# Nanobody variants against a Streptomyces PASTA domain-containing protein

The target is a PASTA domain-containing protein from Streptomyces.

Target sequence: MRTRTTAIVTAGLLLTTLTACGSSDKEDTKVDTPKPPAYTVANKKEKTKTGSADLVIPNATVAGAKAAIQDYAKTIDGLLNYSITVVRSNADKTYVCRGEWVKDEQAAEIYTGGRITSDTWPALDMNCPDPKGS

Starting nanobody, numbered sequentially along the chain: QVQLVESGGALVQPGGSLRLSCAASGFTFSKFVFRWYRQAPGKEREWVATISSGGKYTAYEDSVKGRFTISRDDARNTVYLQMNSLKPEDTAVYYCAKMNTSPNNFDLSYSWGQGTQVTVSS

The two are predicted to dock like this:
């Protein structure tokens, strides 16, 4: 099966165009998930089991970068490990946050040396030094 | 100081076998993941195989799966790569790598050996 590159279109518009009308007489409260800021995907590289990509967010905040990494990670399919880096421009490789995604314990051991541990999988570990904000 | 010294590279005919060794010193061997990489002339260094701390898990690049076996002997501080059914495309310098890990270092880095040349001549 061929791996397809998926372009992620930005603009904080939620892509839930199909409204599932459920009977919710028992529970009508829904927790809204914060929307990620608009981002573009750059430098995407995927091999058979691993991938990496940059998310470009002009004027990114740490909170926005984390949200964008979490949003992008939902698109990972058929891979074991993925490195996601948020930068403010493609020309400036000083990153705001990085996310390391692993599918399971074996992937965490093989690709991260066991640095990532979790009770649930897949797992996403983030480091956000943001030297520009210092 | 971390040292990794590869040995066992040789000239062999297609279909032959070699066993590479990587002798390690200067750190607590058993705590670390090790990998083999290879680099053919004019190409980027590519991942070949990985063995987890304690040896519970191994993983291989698809083109070597079933032909190569990574192993470790923690008592001798040594990582091995058994290479069987060698092909001309396996010709490369083979590098042993120790995966460096740190709570404050998100980017993985590796400590590298000097490499050992494997040549498979048709």
């Amino acid at each position: 099966m061929r791996t397809r590159t998926t372009a992620i279109v930005t603009a904080g518009l939620l892509l839930t165009t199909l409204t599932a009308c459920g009977s919710s007489d028992k529970e009508d409260t829904k927790v809204d998930t914060p929307k990620p800021p608009a981002y573009t995907v750059a430098n995407k590289k995927e091999k058979t089991k691993t991938g990496s990509a940059d998310l470009v967010i002009p004027n990114a905040t740490v909170a926005g970068a984390k949200a964008a990494i979490q949003d992008y990670a939902k698109t990972i399919d058929g891979l074991l490990n993925y490195s996601i880096t948020v930068v403010r421009s493609n020309a400036d490789k000083t990153y705001v946050c990085r996310g390391e995604w692993v599918k399971d314990e074996q992937a965490a051991e093989i690709y991260t040396g066991g640095r990532i541990t979790s009770d649930t999988w897949p797992a996403l570990d983030m480091n956000c030094p943001d030297p520009k904000g210092s | 100081q971390v040292q990794l010294v590869e040995s066992g590279g040789a000239l062999v005919q297609p279909g032959g076998s070699l066993r590479l060794s990587c002798a390690a010193s200067g750190f607590t061997f058993s705590k670390f993941v090790f990998r083999w990489y290879r680099q053919a002339p004019g190409k980027e260094r590519e991942w070949v195989a990985t063995i987890s701390s304690g040896g519970k898990y191994t993983a291989y690049e698809d083109s070597v799966k079933g032909r190569f076996t990574i192993s470790r002997d923690d008592a001798r501080n040594t990582v091995y790569l058994q290479m069987n059914s060698l092909k001309p495309e396996d010709t490369a310098v083979y590098y042993c790598a120790k995966m460096n890990t740190s709570p404050n270092n998100f980017d993985l880095s590796y400590s590298w050996g000097q490499g050992t040349q494997v040549t498979v001549s048709s």

All structures and outcomes here are computed rather than measured, so real binding may differ.

## T50I and F106Q

Binder T50 in CDR2 rests on target I110, and binder F106 in CDR3 lies across target R98, E100, R115 and D125 to N127. Flag on T50I with F106Q: possible large affinity loss. The model cannot place this variant reliably. Isoleucine may crowd target I110, but the two edits are not separated.

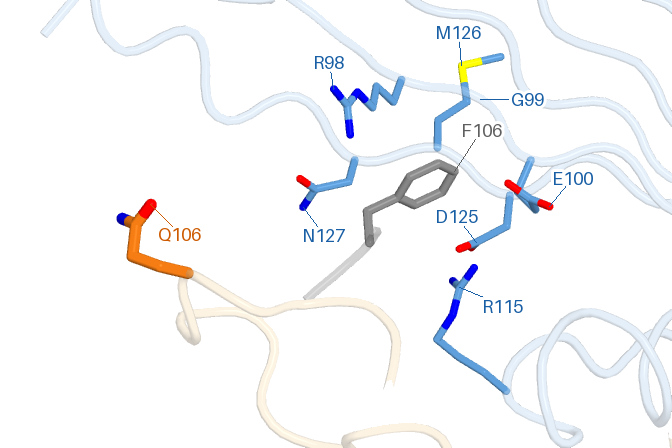
F106Q overlaid on the template's pose near target R98, R115 and D125, with the old side chain gray, the new one orange and target residues blue. Here and below, any dashes link polar atoms that lie close in one sampled model; some don't hold up in repeat predictions, and the text doesn't count them.

## Y57S and T58V

In CDR2, binder Y57 lies against target helix residues Q106, E109 and I110, while its neighbour T58 only grazes that helix. The variant is predicted to bind far less strongly than the template. No dependable pose emerges. Losing the aromatic ring is a plausible cause, though T58V may contribute.

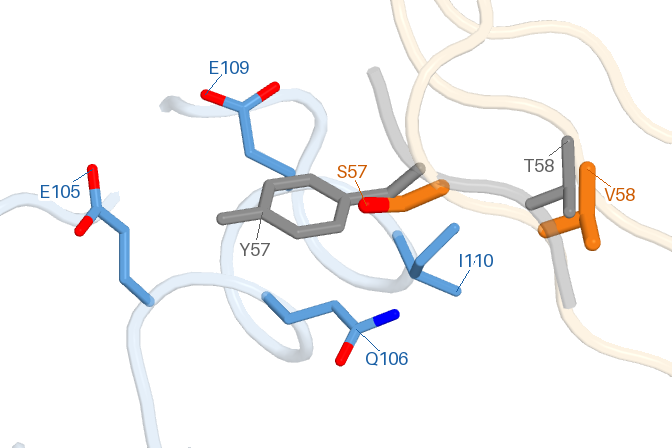
Y57S and T58V beside target E105, Q106, E109 and I110.

## S102D and F106Q

In CDR3, binder S102 brushes target R115, and binder F106 covers the target strands around R98 and D125. Comment on this pair: seems to help predicted binding. The variant becomes the template.

Binder D102 remains peripheral, while binder Q106 hydrogen-bonds to the backbone of target R98 and D125 and sits against R98, R115 and N127. An amide may suit these strands because it pairs with backbone groups that a phenyl ring cannot satisfy. Suspicion for the earlier loss now falls on T50I.

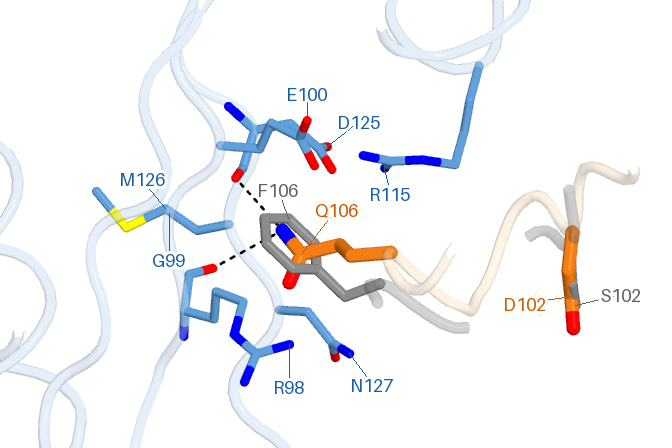
F106Q and S102D near target R98, R115, D125 and N127.

## A59W and N105E

Binder A59 in CDR2 contacts target I110, and binder N105 in CDR3 just reaches target R115. With A59W and N105E, the modelled binder may well bind far less avidly. Its placement is uncertain. Tryptophan probably overfills a space suited to a methyl group, although the added charge could also matter.

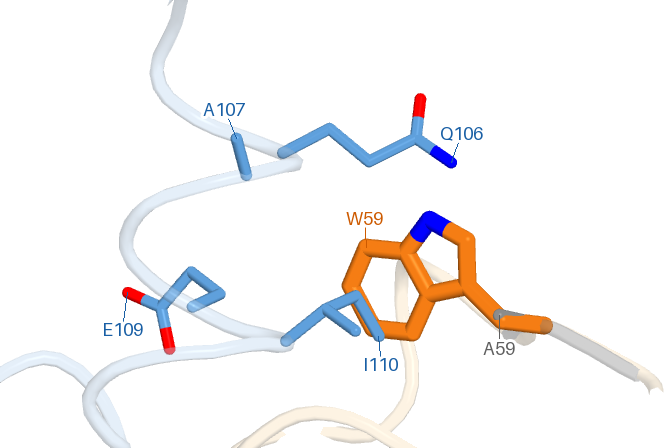
A59W overlaid on the template's pose near target Q106, E109 and I110.

## Y57D

In the current template, binder Y57 hydrogen-bonds to target E105 and covers target E105, Q106, E109 and I110. Variant Y57D on the binder; predicted affinity sharply decreased relative to the template. No reliable complex results. Aspartate removes the ring and brings negative charge toward two target glutamates, both likely penalties.

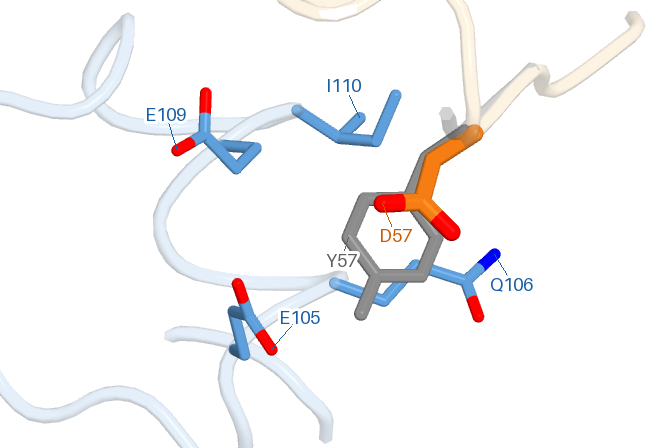
Y57D overlaid on the template's pose near target E105, Q106, E109 and I110.

## V33T and Y57N

Binder V33 in CDR1 meets target loop residue G113, and binder Y57 covers the target helix. With V33T and Y57N in place, computed binding falls steeply. The pose is again unresolved. Asparagine is neutral, which hints that losing the ring is costly even without repulsion, but V33T confounds the comparison.

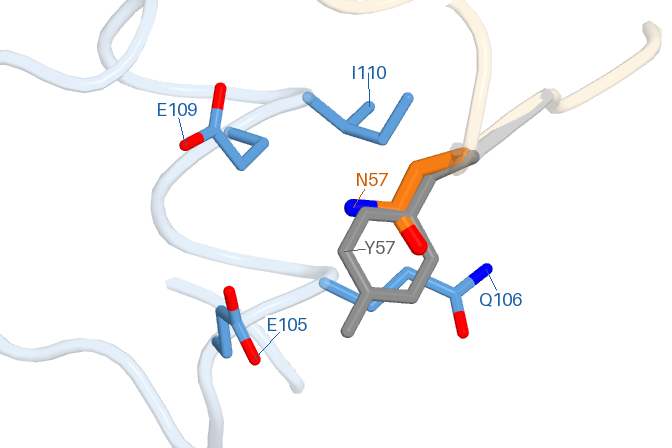
Y57N overlaid on the template's pose beside target E105, Q106, E109 and I110.

## S52H

Binder S52 in CDR2 tucks against target E109. Flag on S52H: possible large affinity loss. The model settles on no convincing arrangement. An imidazole ring is probably too bulky this close to the helix.

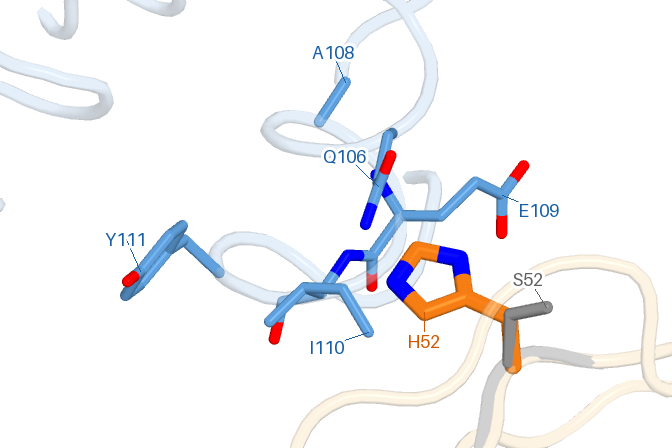
S52H overlaid on the template's pose near target Q106, E109 and I110.

## S53R

Binder S53, also in CDR2, hardly reaches target E109. Assessed for target binding, the S53R variant is predicted to bind more strongly than the template, and replaces it. Binder R53 forms a salt bridge with target E109. Its length and positive charge likely let it engage a carboxylate that serine leaves largely unused.

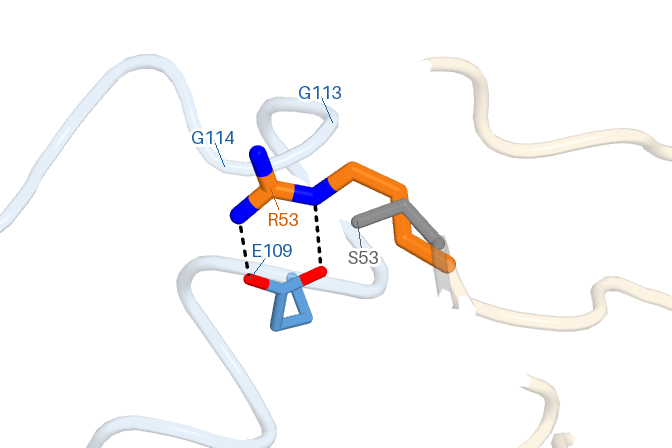
S53R near target E109, G113 and G114.

## R35K

Binder R35 in CDR1 hydrogen-bonds to the backbone of target I110. Comment on R35K: seems to hurt predicted binding. Lysine only skims that residue, and a new contact between binder M99 and target Y111 does not compensate. The shorter side chain apparently misses the backbone carbonyl, so positive charge alone seems insufficient.

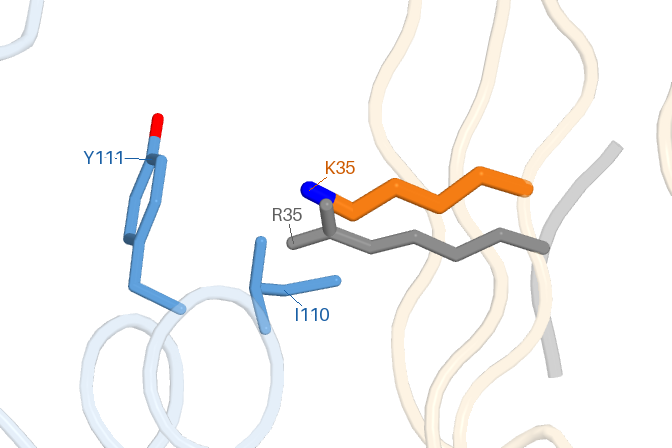
R35K beside target I110 and Y111.

## M99V

Binder M99 in CDR3 leans on target T112 and G113. With M99V, the modelled binder may well bind more avidly, and the edit joins the template.

Valine makes only faint contact with target G113. Elsewhere, binder R53 gains a backbone hydrogen bond to target E109, and binder L108 meets target T112. The benefit may be indirect, with a smaller residue letting other positions settle closer.

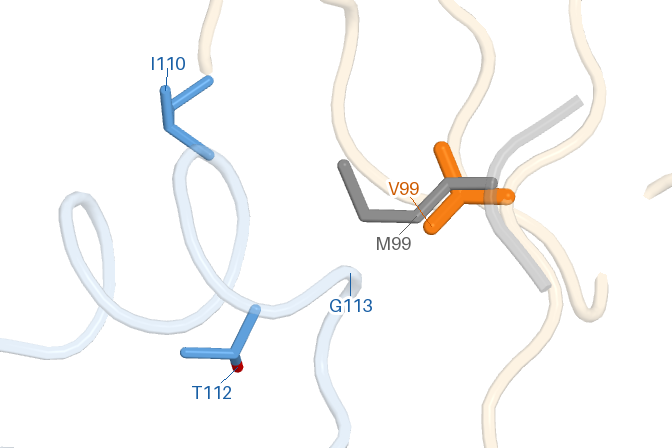
M99V near target I110, T112 and G113.

## T101E

Binder T101 in CDR3 rests against target loop residues G113 and R115. Variant T101E on the binder; predicted affinity greatly decreased relative to the template.

Despite the nearby arginine, glutamate finds no stable target contact. Binder Q106 loses a hydrogen bond to target R98, although binder R53 gains one to the backbone of target G114. The long, charged side chain probably cannot reproduce threonine's fit and disturbs CDR3.

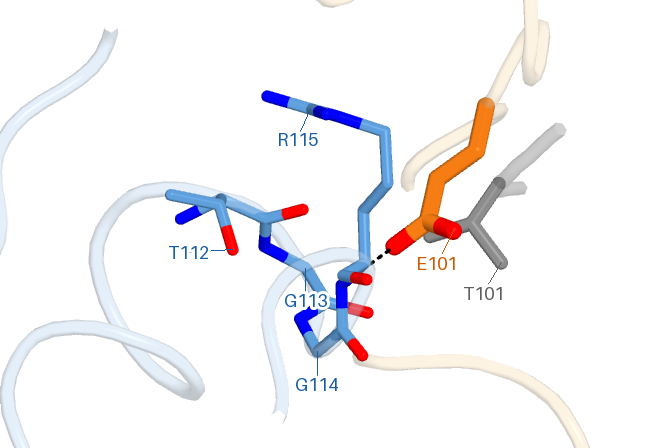
T101E near target T112, G113, G114 and R115.

## R53Y and A59Y

Binder R53 holds target E109 through a salt bridge and a backbone hydrogen bond, while binder A59 touches target I110. With R53Y and A59Y in place, expected binding falls sharply. There is no trustworthy pose to inspect. Crowding at binder position 59 would agree with the A59W variant, but either tyrosine could be responsible.

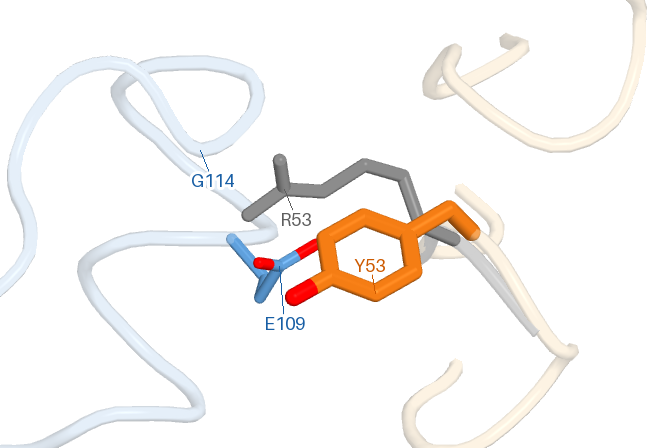
R53Y overlaid on the template's pose near target E109 and G114.

## Y57F and D102S

Binder Y57 hydrogen-bonds to target E105 and lies on target E105, Q106 and E109. Binder D102 grazes target R115. Flag on Y57F with D102S: possibly no effect on affinity, so the template stays.

Phenylalanine keeps the helix contacts without the hydrogen bond, and serine remains marginal. The ring thus seems more important than its hydroxyl. Undoing S102D without apparent cost also suggests that F106Q drives their joint gain.

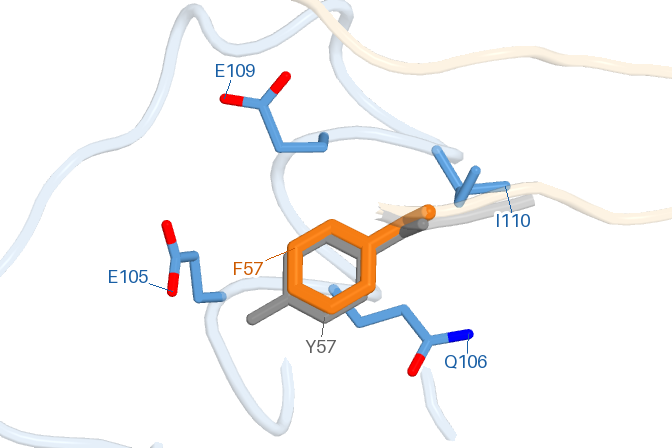
Y57F beside target E105, Q106, E109 and I110.

## R53H

Binder R53 pairs with target E109 through both charge and a backbone hydrogen bond. The R53H variant is predicted to bind about as strongly as the template, which keeps arginine. Histidine retains the backbone bond and trades the salt bridge for another hydrogen bond and close contact with the same glutamate. These interactions appear to substitute for the charge pair.

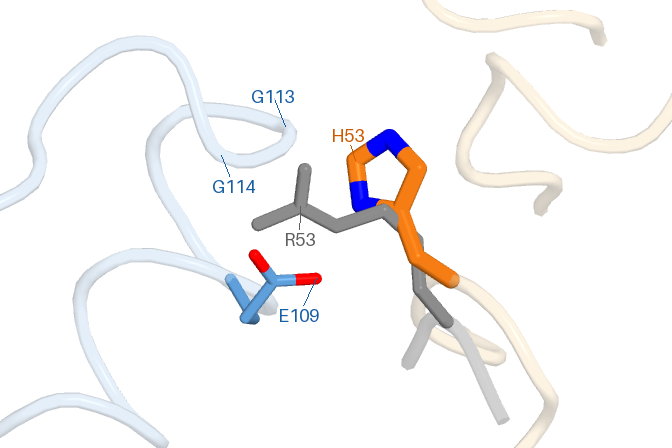
R53H near target E109, G113 and G114.

## V33Y

Binder V33 sits against target G113. Comment on V33Y: seems to hurt predicted binding severely. Tyrosine keeps that contact and adds packing and a hydrogen bond with target E109, but binder R53 loses its backbone bond to that residue. The larger ring may displace CDR2, outweighing its own new contacts.

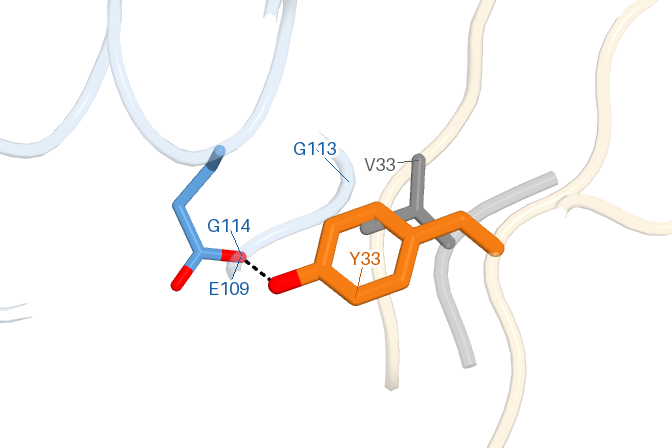
V33Y near target E109, G113 and G114.

## S52A and Y57F

Binder S52 touches target E109, and binder Y57 covers the helix while hydrogen-bonding to target E105. With S52A and Y57F, the modelled binder may well bind just as before, and neither edit is kept. Both replacements preserve the packing, suggesting that shape matters more here than either hydroxyl.

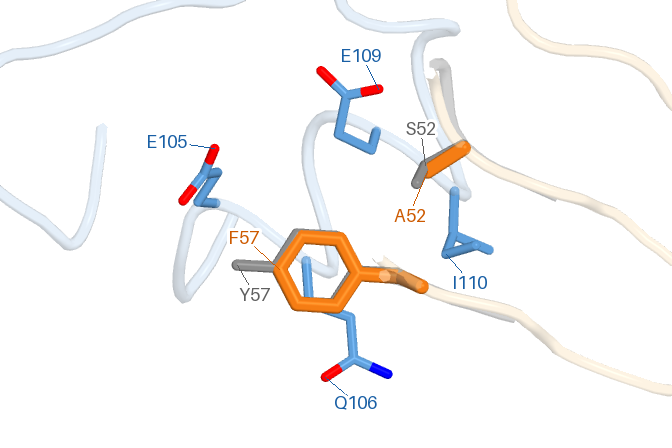
Y57F and S52A beside target E105, Q106, E109 and I110.

## S53R, M99V, S102D and F106Q together

The best design carries these edits. It has a confidently modelled interface and is predicted to bind far better than the starting nanobody.

Final sequence: QVQLVESGGALVQPGGSLRLSCAASGFTFSKFVFRWYRQAPGKEREWVATISRGGKYTAYEDSVKGRFTISRDDARNTVYLQMNSLKPEDTAVYYCAKVNTDPNNQDLSYSWGQGTQVTVSS

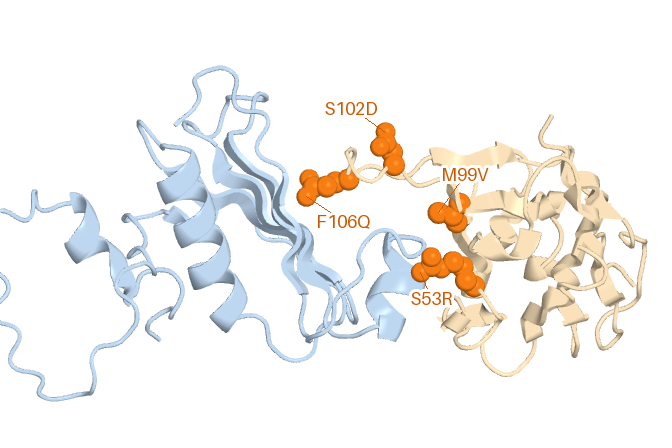
The whole final complex, with the target pale blue, the binder pale orange and side chains that differ from the start as orange spheres.

## What this target wants from a binder

Along the target's acidic helix, the predictions favor an aromatic ring at binder position 57, either tyrosine or phenylalanine, and arginine or histidine at 53 to engage target E109. Binder K56 adds a salt bridge to target E105. Arginine is preferred to lysine at binder position 35, where it reaches the backbone of target I110.

At the target's strands, the favored design uses glutamine at binder position 106 for hydrogen bonds to target R98 and D125, alongside a salt bridge from binder D107 to target R98. Facing the target loop around G113, compact binder residues fare best: valine at 33 and 99, and threonine at 101.

The predictions disfavor bulky rings at binder positions 33 and 52, and acidic side chains at 57 and 101. They also favor keeping binder T50 and A59 small against target I110, though that evidence comes only from paired edits.